# Side-chain replacements in a minibinder against a YopX domain protein

The target is a YopX protein domain-containing protein from Lactobacillaceae.

Target sequence: MNRQIKFRGYVKDISEFGDDVVPHKGHFVFGNLIHVKAFSYIVGEMVEANDEYATLEYWKPVDNENIDEFTGLKDRNGKEIYEGDILAWHSNIYRKQDWVGLVTYRGAGFAVQESGKARSTSGWLECASREGSNIVEIIGNVHENPELLEADK

Starting binder sequence: MRRVYVLDNVSIILEKIGGRYYILIEFRREDGSTFTLSPRNPLTKKEIERMAATFVENGFVLVEN

Predicted complex (target, then binder):
Amino acid sequence: MNRQIKFRGYVKDISEFGDDVVPHKGHFVFGNLIHVKAFSYIVGEMVEANDEYATLEYWKPVDNENIDEFTGLKDRNGKEIYEGDILAWHSNIYRKQDWVGLVTYRGAGFAVQESGKARSTSGWLECASREGSNIVEIIGNVHENPELLEADK
Amino acid sequence: MRRVYVLDNVSIILEKIGGRYYILIEFRREDGSTFTLSPRNPLTKKEIERMAATFVENGFVLVEN
């Protein structure tokens, strides 16, 4: 496997983290994803297991619409890009305007949906985040900063 | 407090122990033995109540209260 498969979950009411037993960054818990029937959980590592039980480091129930998958890519600051992140997309030398777009899963991969357009951007997210030409920066996410997707309406 | 919700071979067990709320998931095998998924962390009362409100709507049957 070439990239780590992992997820984050947005928890709207941060008080639901209770004591600091579940590691989180603000409203986000990070980890693996499991489903039990219709319910989804972001879970930590398995810390003990045998044929009678398994103990998970932690787990957090998260609504399905609040689960973001890791894209395998990083922004220009080295921060990991997740589905639902909002990116500032700096143009190249032919285009001086920055773009704002939402990281989405589409077809067979991740893409960026430019703010204010009905269609996705012209480029693959991987192309925009390549090595020495990395022009993307995470500026927020759809869960906390939906206003960043509101174009000059 | 102890409540048990069942759907197929899956039991969701809600328990209050020592002032804290826990959820366990138990899977029953064909031979009658069980396997339990047991997270270390408690959940808040608000979170447990929100989850419990949806179990029956999603096909679970309350069999112990």

All structures and changes in binding described here are computed predictions rather than laboratory measurements.

## 1. Phe35Tyr + Phe60Val

Phe35Tyr + Phe60Val is a poorer predicted binder than the starting design, which remains the parent, the best design so far. Binder Phe35 lies along target residues Asp51 to Ala54, and binder Phe60 rests on the target's Lys37 and Phe39. The candidate cannot be placed reliably on the target, and this comparison does not separate the two replacements.

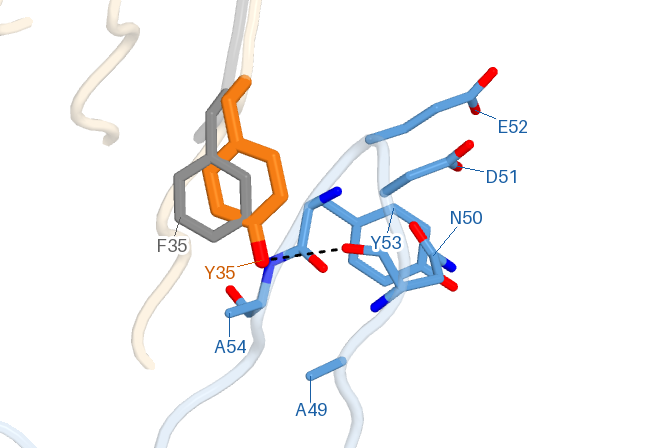
Phe35Tyr beside target residues Ala49 to Ala54, with the old side chain gray, the new one orange and the target's residues blue. In every panel, a dashed line is a polar contact in that particular model; the text goes by what most predictions agree on, which may be fewer bonds.

## 2. Val10Trp

Val10Trp is predicted to impair binding and is dropped. The valine, on the binder's second strand, sits against target Lys37. No dependable complex emerges with tryptophan, possibly because its large ring lacks room there.

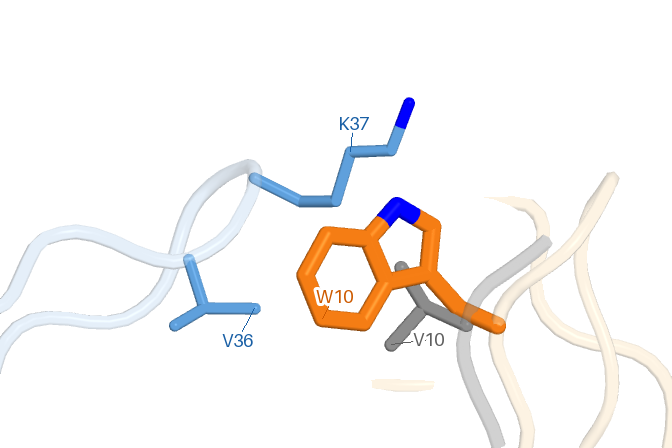
Val10Trp with target Val36 and Lys37.

## 3. Leu7Glu + Phe55Trp

Leu7Glu + Phe55Trp is predicted to be harmless but brings no gain, so the parent stays. On the first strand, glutamate exchanges leucine's packing against target Lys37 for a salt bridge. On the helix, tryptophan meets target Phe39 as phenylalanine does. Both target residues keep a partner, which may explain the tolerance.

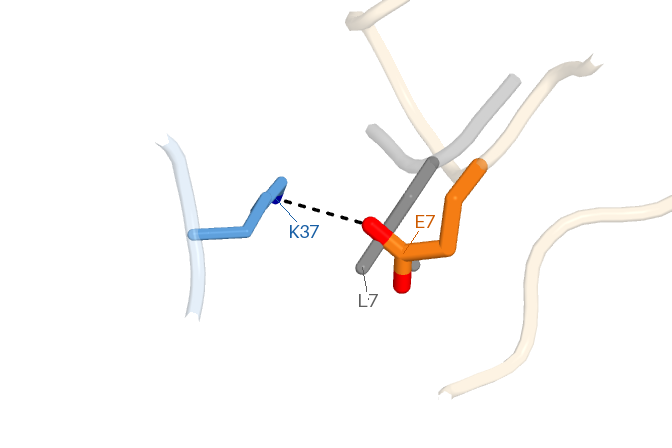
Leu7Glu with target Lys37.

## 4. Ile25Met + Thr36Ser + Thr54Leu

With Ile25Met + Thr36Ser + Thr54Leu, predicted affinity is about the same, and the parent is retained. Methionine keeps isoleucine's contacts with target Val36, Tyr41 and Trp59. Serine preserves the hydrogen bonds to target Glu52 and Ala54, which involve only backbone atoms. Leucine engages target Phe39 more fully, while elsewhere the salt bridge from binder Arg20 to target Asp19 disappears.

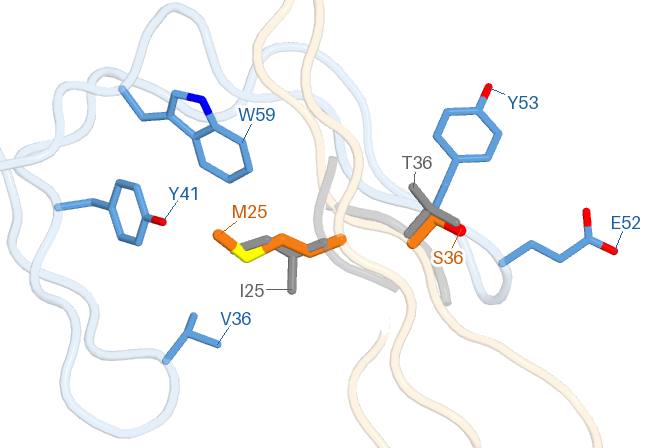
Ile25Met and Thr36Ser with target Val36, Tyr41, Glu52, Tyr53 and Trp59.

## 5. Arg50Glu

Arg50Glu is computed to be unfavorable and is discarded. From the binder's helix, arginine forms salt bridges with target Glu16 and Asp63. The candidate's placement is uncertain, but reversing the charge probably turns attraction to these acidic residues into repulsion.

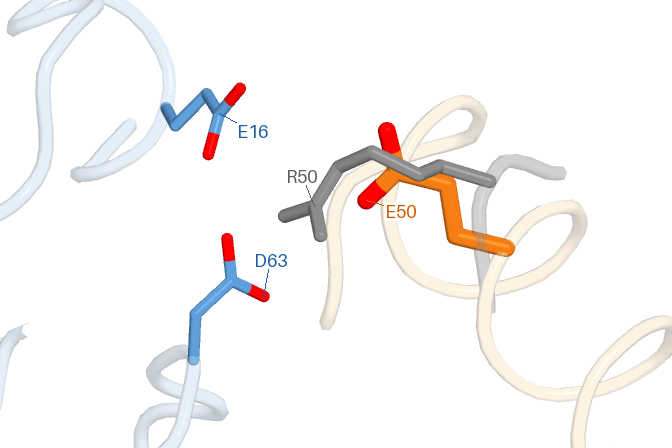
Arg50Glu with target Glu16 and Asp63.

## 6. Thr34Arg + Leu37Trp + Pro39Leu

Thr34Arg + Leu37Trp + Pro39Leu is a far poorer predicted binder, and the parent stands. On the parent's fourth strand, Thr34 and Leu37 only graze the target, while Pro39 lies against target Trp59. The candidate yields no reliable complex. Its larger side chains may keep this strand from pairing with the target's backbone, though none can be singled out.

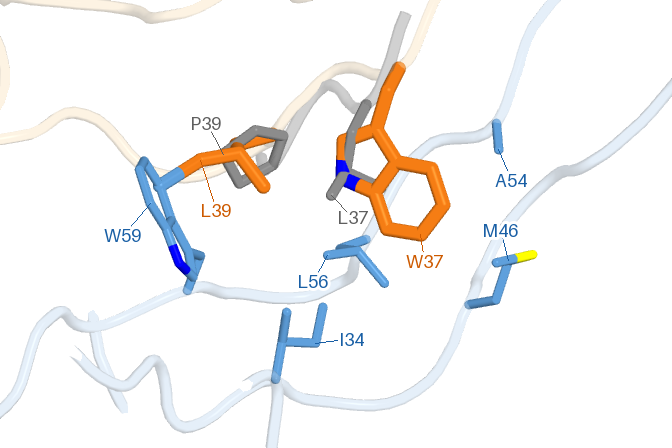
Leu37Trp and Pro39Leu with target Ile34, Ala54, Leu56 and Trp59.

## 7. Arg29Asn + Arg40Ile + Lys46Val

Predicted affinity is lower with Arg29Asn + Arg40Ile + Lys46Val, which is set aside. In the parent, Arg29 hydrogen-bonds to the backbone of target Asp51, Arg40 lies across target Thr55 and Glu57, and Lys46 pairs with target Asp13. The new contacts cannot be modelled with confidence. Removing three positive charges plausibly weakens attraction to this acidic surface.

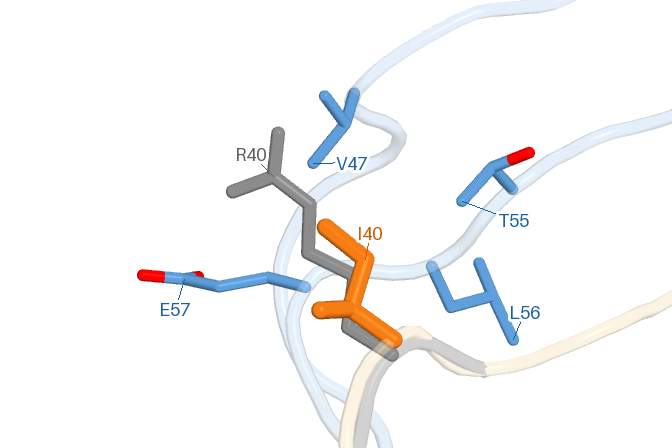
Arg40Ile with target Val47, Thr55, Leu56 and Glu57.

## 8. Phe27Tyr + Arg40Val + Asn41Phe

Phe27Tyr + Arg40Val + Asn41Phe is computed to be neutral and is not adopted. Tyrosine loosens the contact with target Val36, while valine keeps the backbone hydrogen bond to target Leu56. Like the asparagine, the new phenylalanine meets target Val21, Val22 and Tyr58, but it lacks the hydrogen bond to target Trp59. New backbone bonds from both loop positions to target Glu57 may compensate.

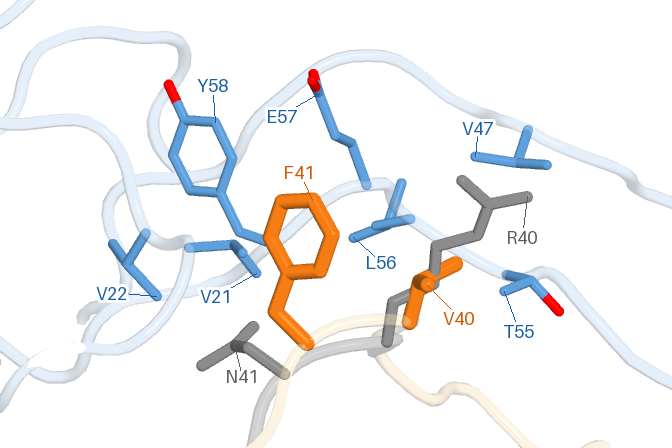
Asn41Phe and Arg40Val with target Val21, Val22, Leu56, Glu57 and Tyr58.

## 9. Phe35Tyr

Phe35Tyr alone leaves predicted affinity essentially unchanged, and the parent stays. The ring still covers target Asp51 to Ala54, and added hydrogen bonds to the backbone of target Asn50, Tyr53 and Ala54 bring no evident advantage. The loss in candidate 1 therefore probably comes from Phe60Val, alone or through the combination.

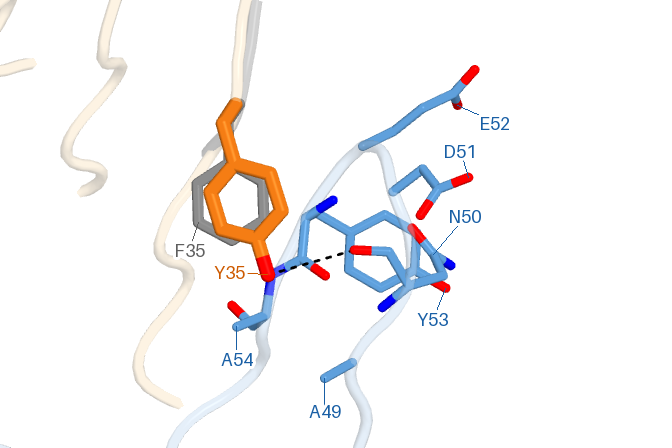
Phe35Tyr with target Asn50, Asp51, Glu52, Tyr53 and Ala54.

## 10. Arg20His + Ile25Leu + Phe55Tyr

Arg20His + Ile25Leu + Phe55Tyr is a better predicted binder and becomes the parent. Histidine gives up the salt bridge to target Asp19 and finds no lasting partner. Leucine retains target Val36, Tyr41 and Trp59, and tyrosine stays on target Phe39. Elsewhere, binder Val10 now reaches target Val36, and binder Met51 reaches target Phe39. This suggests a closer hydrophobic fit, although no single replacement can be credited.

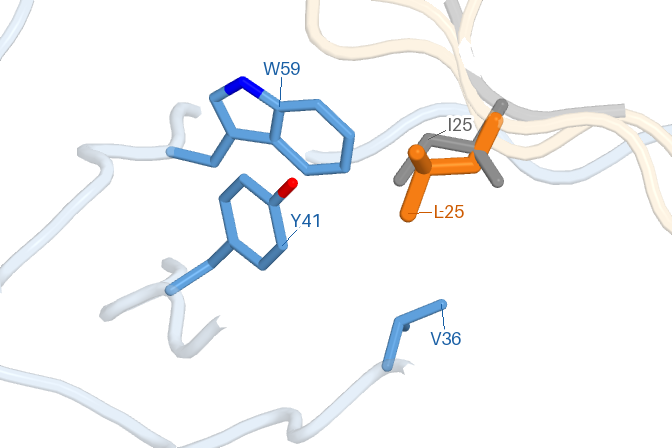
Ile25Leu with target Val36, Tyr41 and Trp59.

## 11. Thr34Asn + Glu47Arg

Thr34Asn + Glu47Arg is predicted to be harmful and is dropped. Binder position 34 remains peripheral. The parent's Glu47 pairs with target Lys60 while lying near the like-charged target Glu16. Arginine reverses this arrangement, so one repulsion replaces another. Binder Leu25 and Met51 also lose contact with target Tyr41 and Phe39, respectively, which may contribute to the decline.

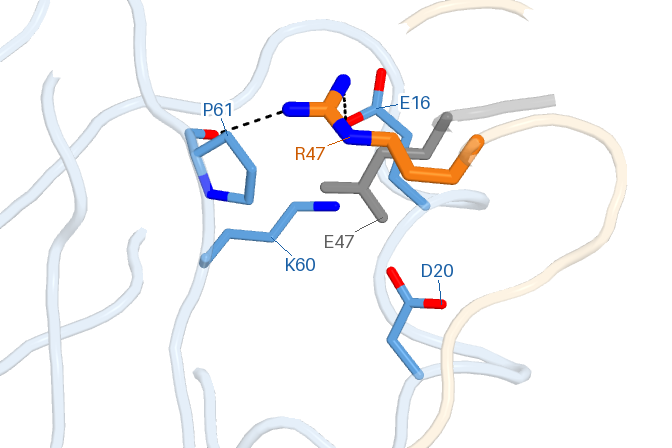
Glu47Arg with target Glu16, Lys60 and Pro61.

## 12. Ile23Asn

Ile23Asn is predicted to improve binding and is carried forward. On the third strand, isoleucine offers only a nonpolar contact with target Trp59. Asparagine keeps that partner and adds a hydrogen bond to target Tyr41, although binder Met51 slips off target Phe39. A small amide may suit the neighborhood of the tyrosine hydroxyl better than a hydrocarbon does.

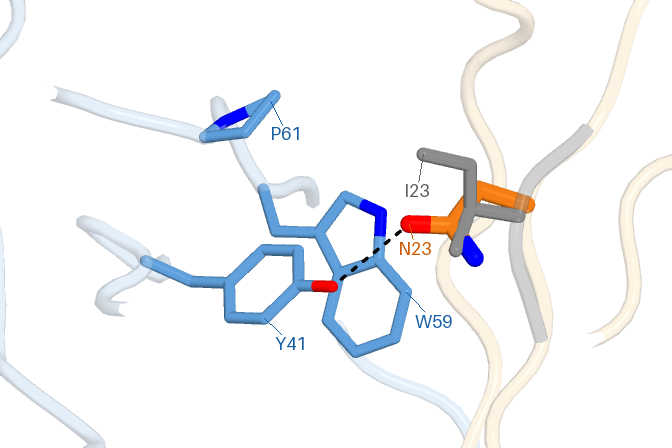
Ile23Asn with target Tyr41, Trp59 and Pro61.

## 13. Arg40Asn + Asn41Phe + Glu47Asp

Predicted affinity is much lower with Arg40Asn + Asn41Phe + Glu47Asp, so the parent is kept. Binder Asn40 preserves the backbone bond to target Leu56, and binder Asp47 the salt bridge to target Lys60, but the shorter acid no longer reaches target Pro61. Binder Phe41 merely brushes the target, and binder Asn23 loses its hydrogen bond. Since candidate 8 tolerates Asn41Phe, the damage probably depends on the accompanying residues.

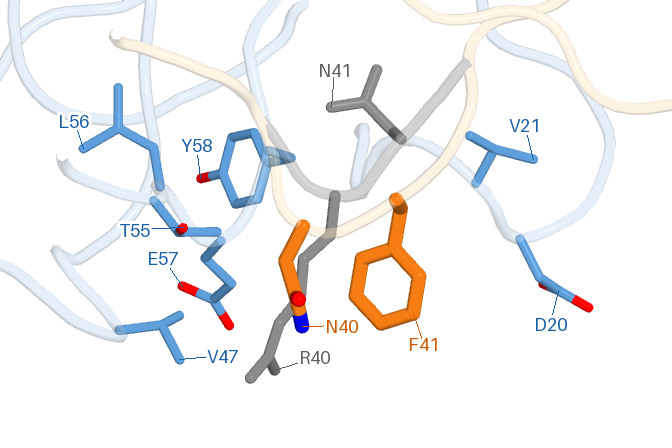
Arg40Asn and Asn41Phe with target Val21, Thr55, Leu56, Glu57 and Tyr58.

## 14. Leu25Phe + Thr36Trp + Arg50Leu

Leu25Phe + Thr36Trp + Arg50Leu is computed to be strongly unfavorable and is discarded. Phenylalanine holds target Trp59 but loses target Val36 and Tyr41. The new tryptophan maintains the backbone pairing and touches target Tyr53. Leucine trades the salt bridges with target Glu16 and Asp63 for contact with target Phe39, and binder Leu7 and Asp8 detach from target Lys37. The lost charge likely contributes, in keeping with candidate 5, but its share is unresolved.

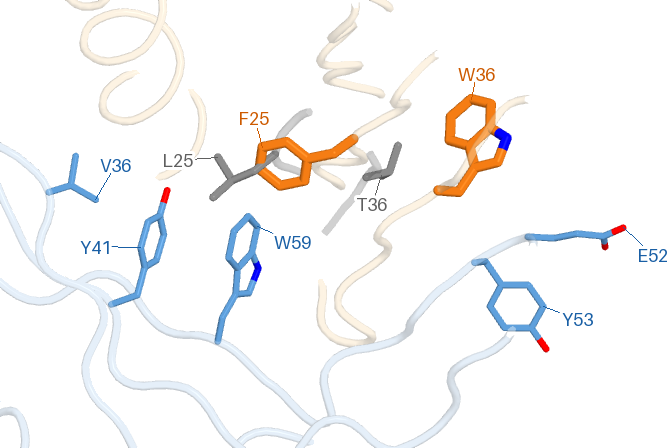
Thr36Trp and Leu25Phe with target Val36, Tyr41, Glu52, Tyr53 and Trp59.

## 15. Met51Leu

Met51Leu is predicted to make little difference and is not retained. Either side chain extends from the helix to target Pro61. Binder Asn23 loses its contacts with target Tyr41 and Trp59 at no apparent cost, so its hydrogen bond may not fully explain the gain in candidate 12.

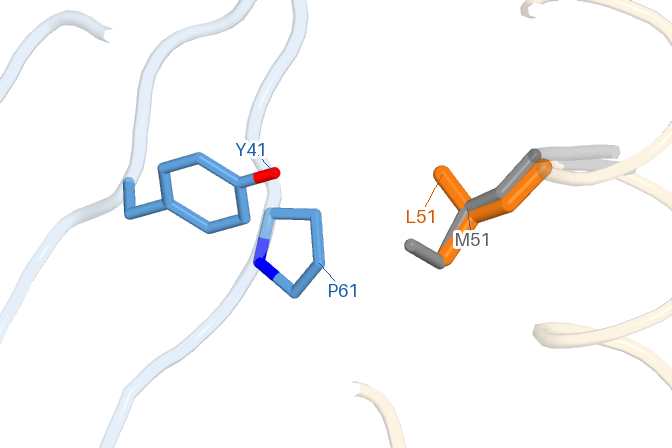
Met51Leu with target Tyr41 and Pro61.

## 16. Thr34Val + Lys46Arg + Met51Leu

Thr34Val + Lys46Arg + Met51Leu is a poorer predicted binder, leaving the parent in place. Valine stays at the margin, arginine keeps the salt bridge to target Asp13 and adds a hydrogen bond to target Ser15, and leucine still meets target Pro61. These contacts do not explain the decline. One possible clue is that binder Leu25 separates from target Tyr41, as in candidate 11.

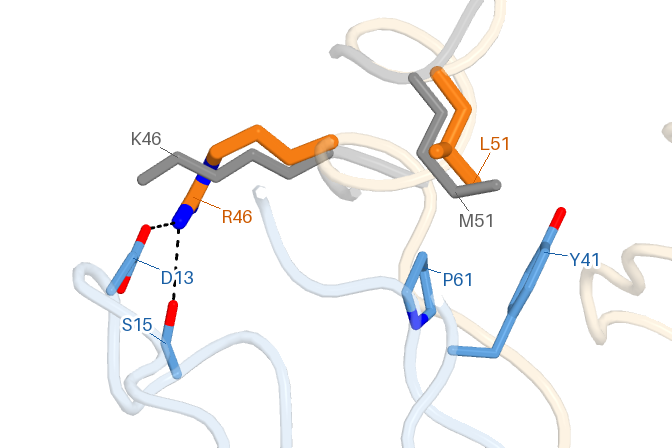
Lys46Arg and Met51Leu with target Asp13, Ser15, Tyr41 and Pro61.

## 17. Pro39Ala + Tyr55Ala

Pro39Ala + Tyr55Ala is predicted to be helpful and becomes the parent. Binder Ala39 keeps proline's contacts with target Tyr58 and Trp59 and adds target Leu56. Binder Ala55 still touches target Phe39, now joined by binder Met51 and Thr54, and the methionine also reaches target Tyr41. Smaller residues may let strand and helix settle closer to the target, though their separate effects are unknown.

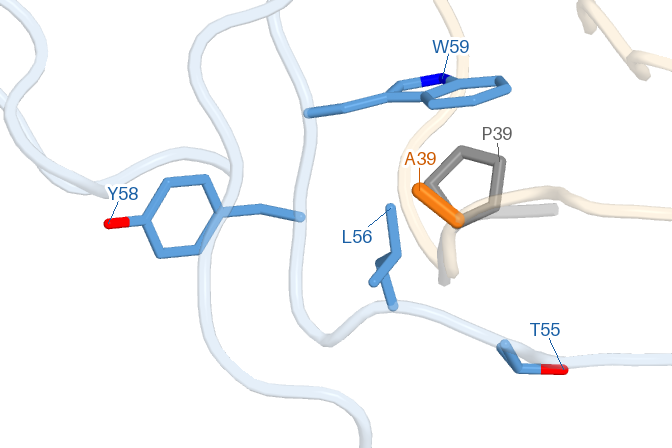
Pro39Ala with target Thr55, Leu56, Tyr58 and Trp59.

## 18. Leu7Tyr

Leu7Tyr is computed to be neutral, and the parent stays. Tyrosine rests on target Lys37 as leucine does, while binder Asp8 packs less closely there. Together with candidate 3, this suggests that binder position 7 accepts varied chemistry.

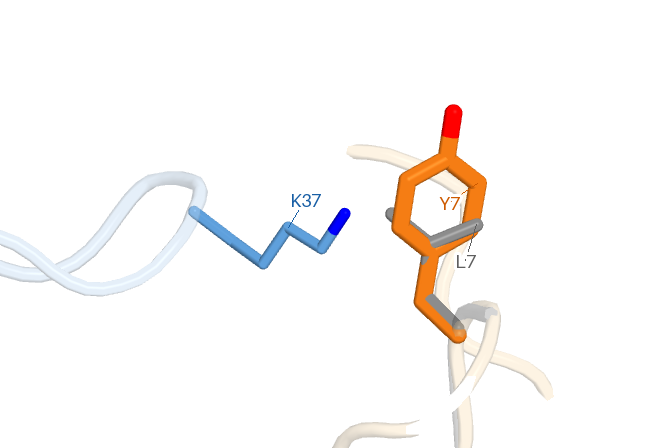
Leu7Tyr with target Lys37.

## The best design and what the target favors

Candidate 17 ranks highest and is a far better predicted binder than the starting design, from which it differs by Arg20His + Ile23Asn + Ile25Leu + Pro39Ala + Phe55Ala.

Final binder sequence: MRRVYVLDNVSIILEKIGGHYYNLLEFRREDGSTFTLSARNPLTKKEIERMAATAVENGFVLVEN

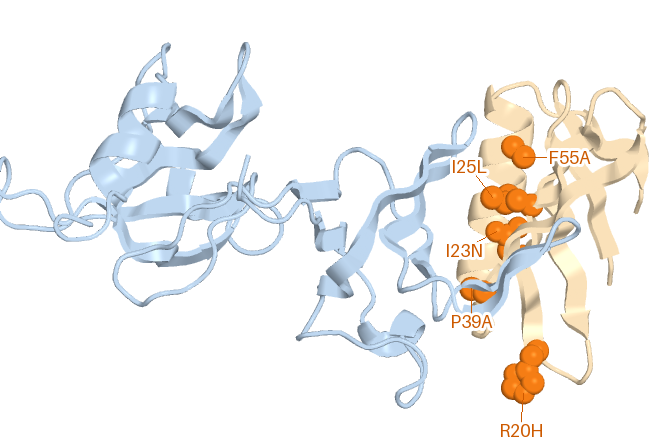
The final complex, with the target pale blue, the binder pale orange and side chains that differ from the start as orange spheres.

The predictions favor a binder that pairs its fourth strand with the backbone of target Glu52, Ala54 and Leu56 and fits closely over target Val36, Phe39, Tyr41 and Trp59. The best arrangement uses modest side chains on the binder: Val10, Leu25, Ala39, Met51 and Ala55, with a polar Asn23 beside target Tyr41. Either phenylalanine or tyrosine serves at binder position 35, and the ring at position 60 appears worth keeping.

Around this core, the favored design matches charges. Binder Arg50 faces target Glu16, binder Lys46 faces target Asp13, and binder Asp8 and Glu47 meet target Lys37 and Lys60, respectively. Of these, only Arg50 is supported by a single replacement.

The predictions disfavor tryptophan at binder position 10 and glutamate at 50. Less directly, the combined replacements argue against enlarging positions 34, 37 and 39 together, removing several positive charges, replacing binder Glu47, or drawing binder Leu25 away from target Tyr41.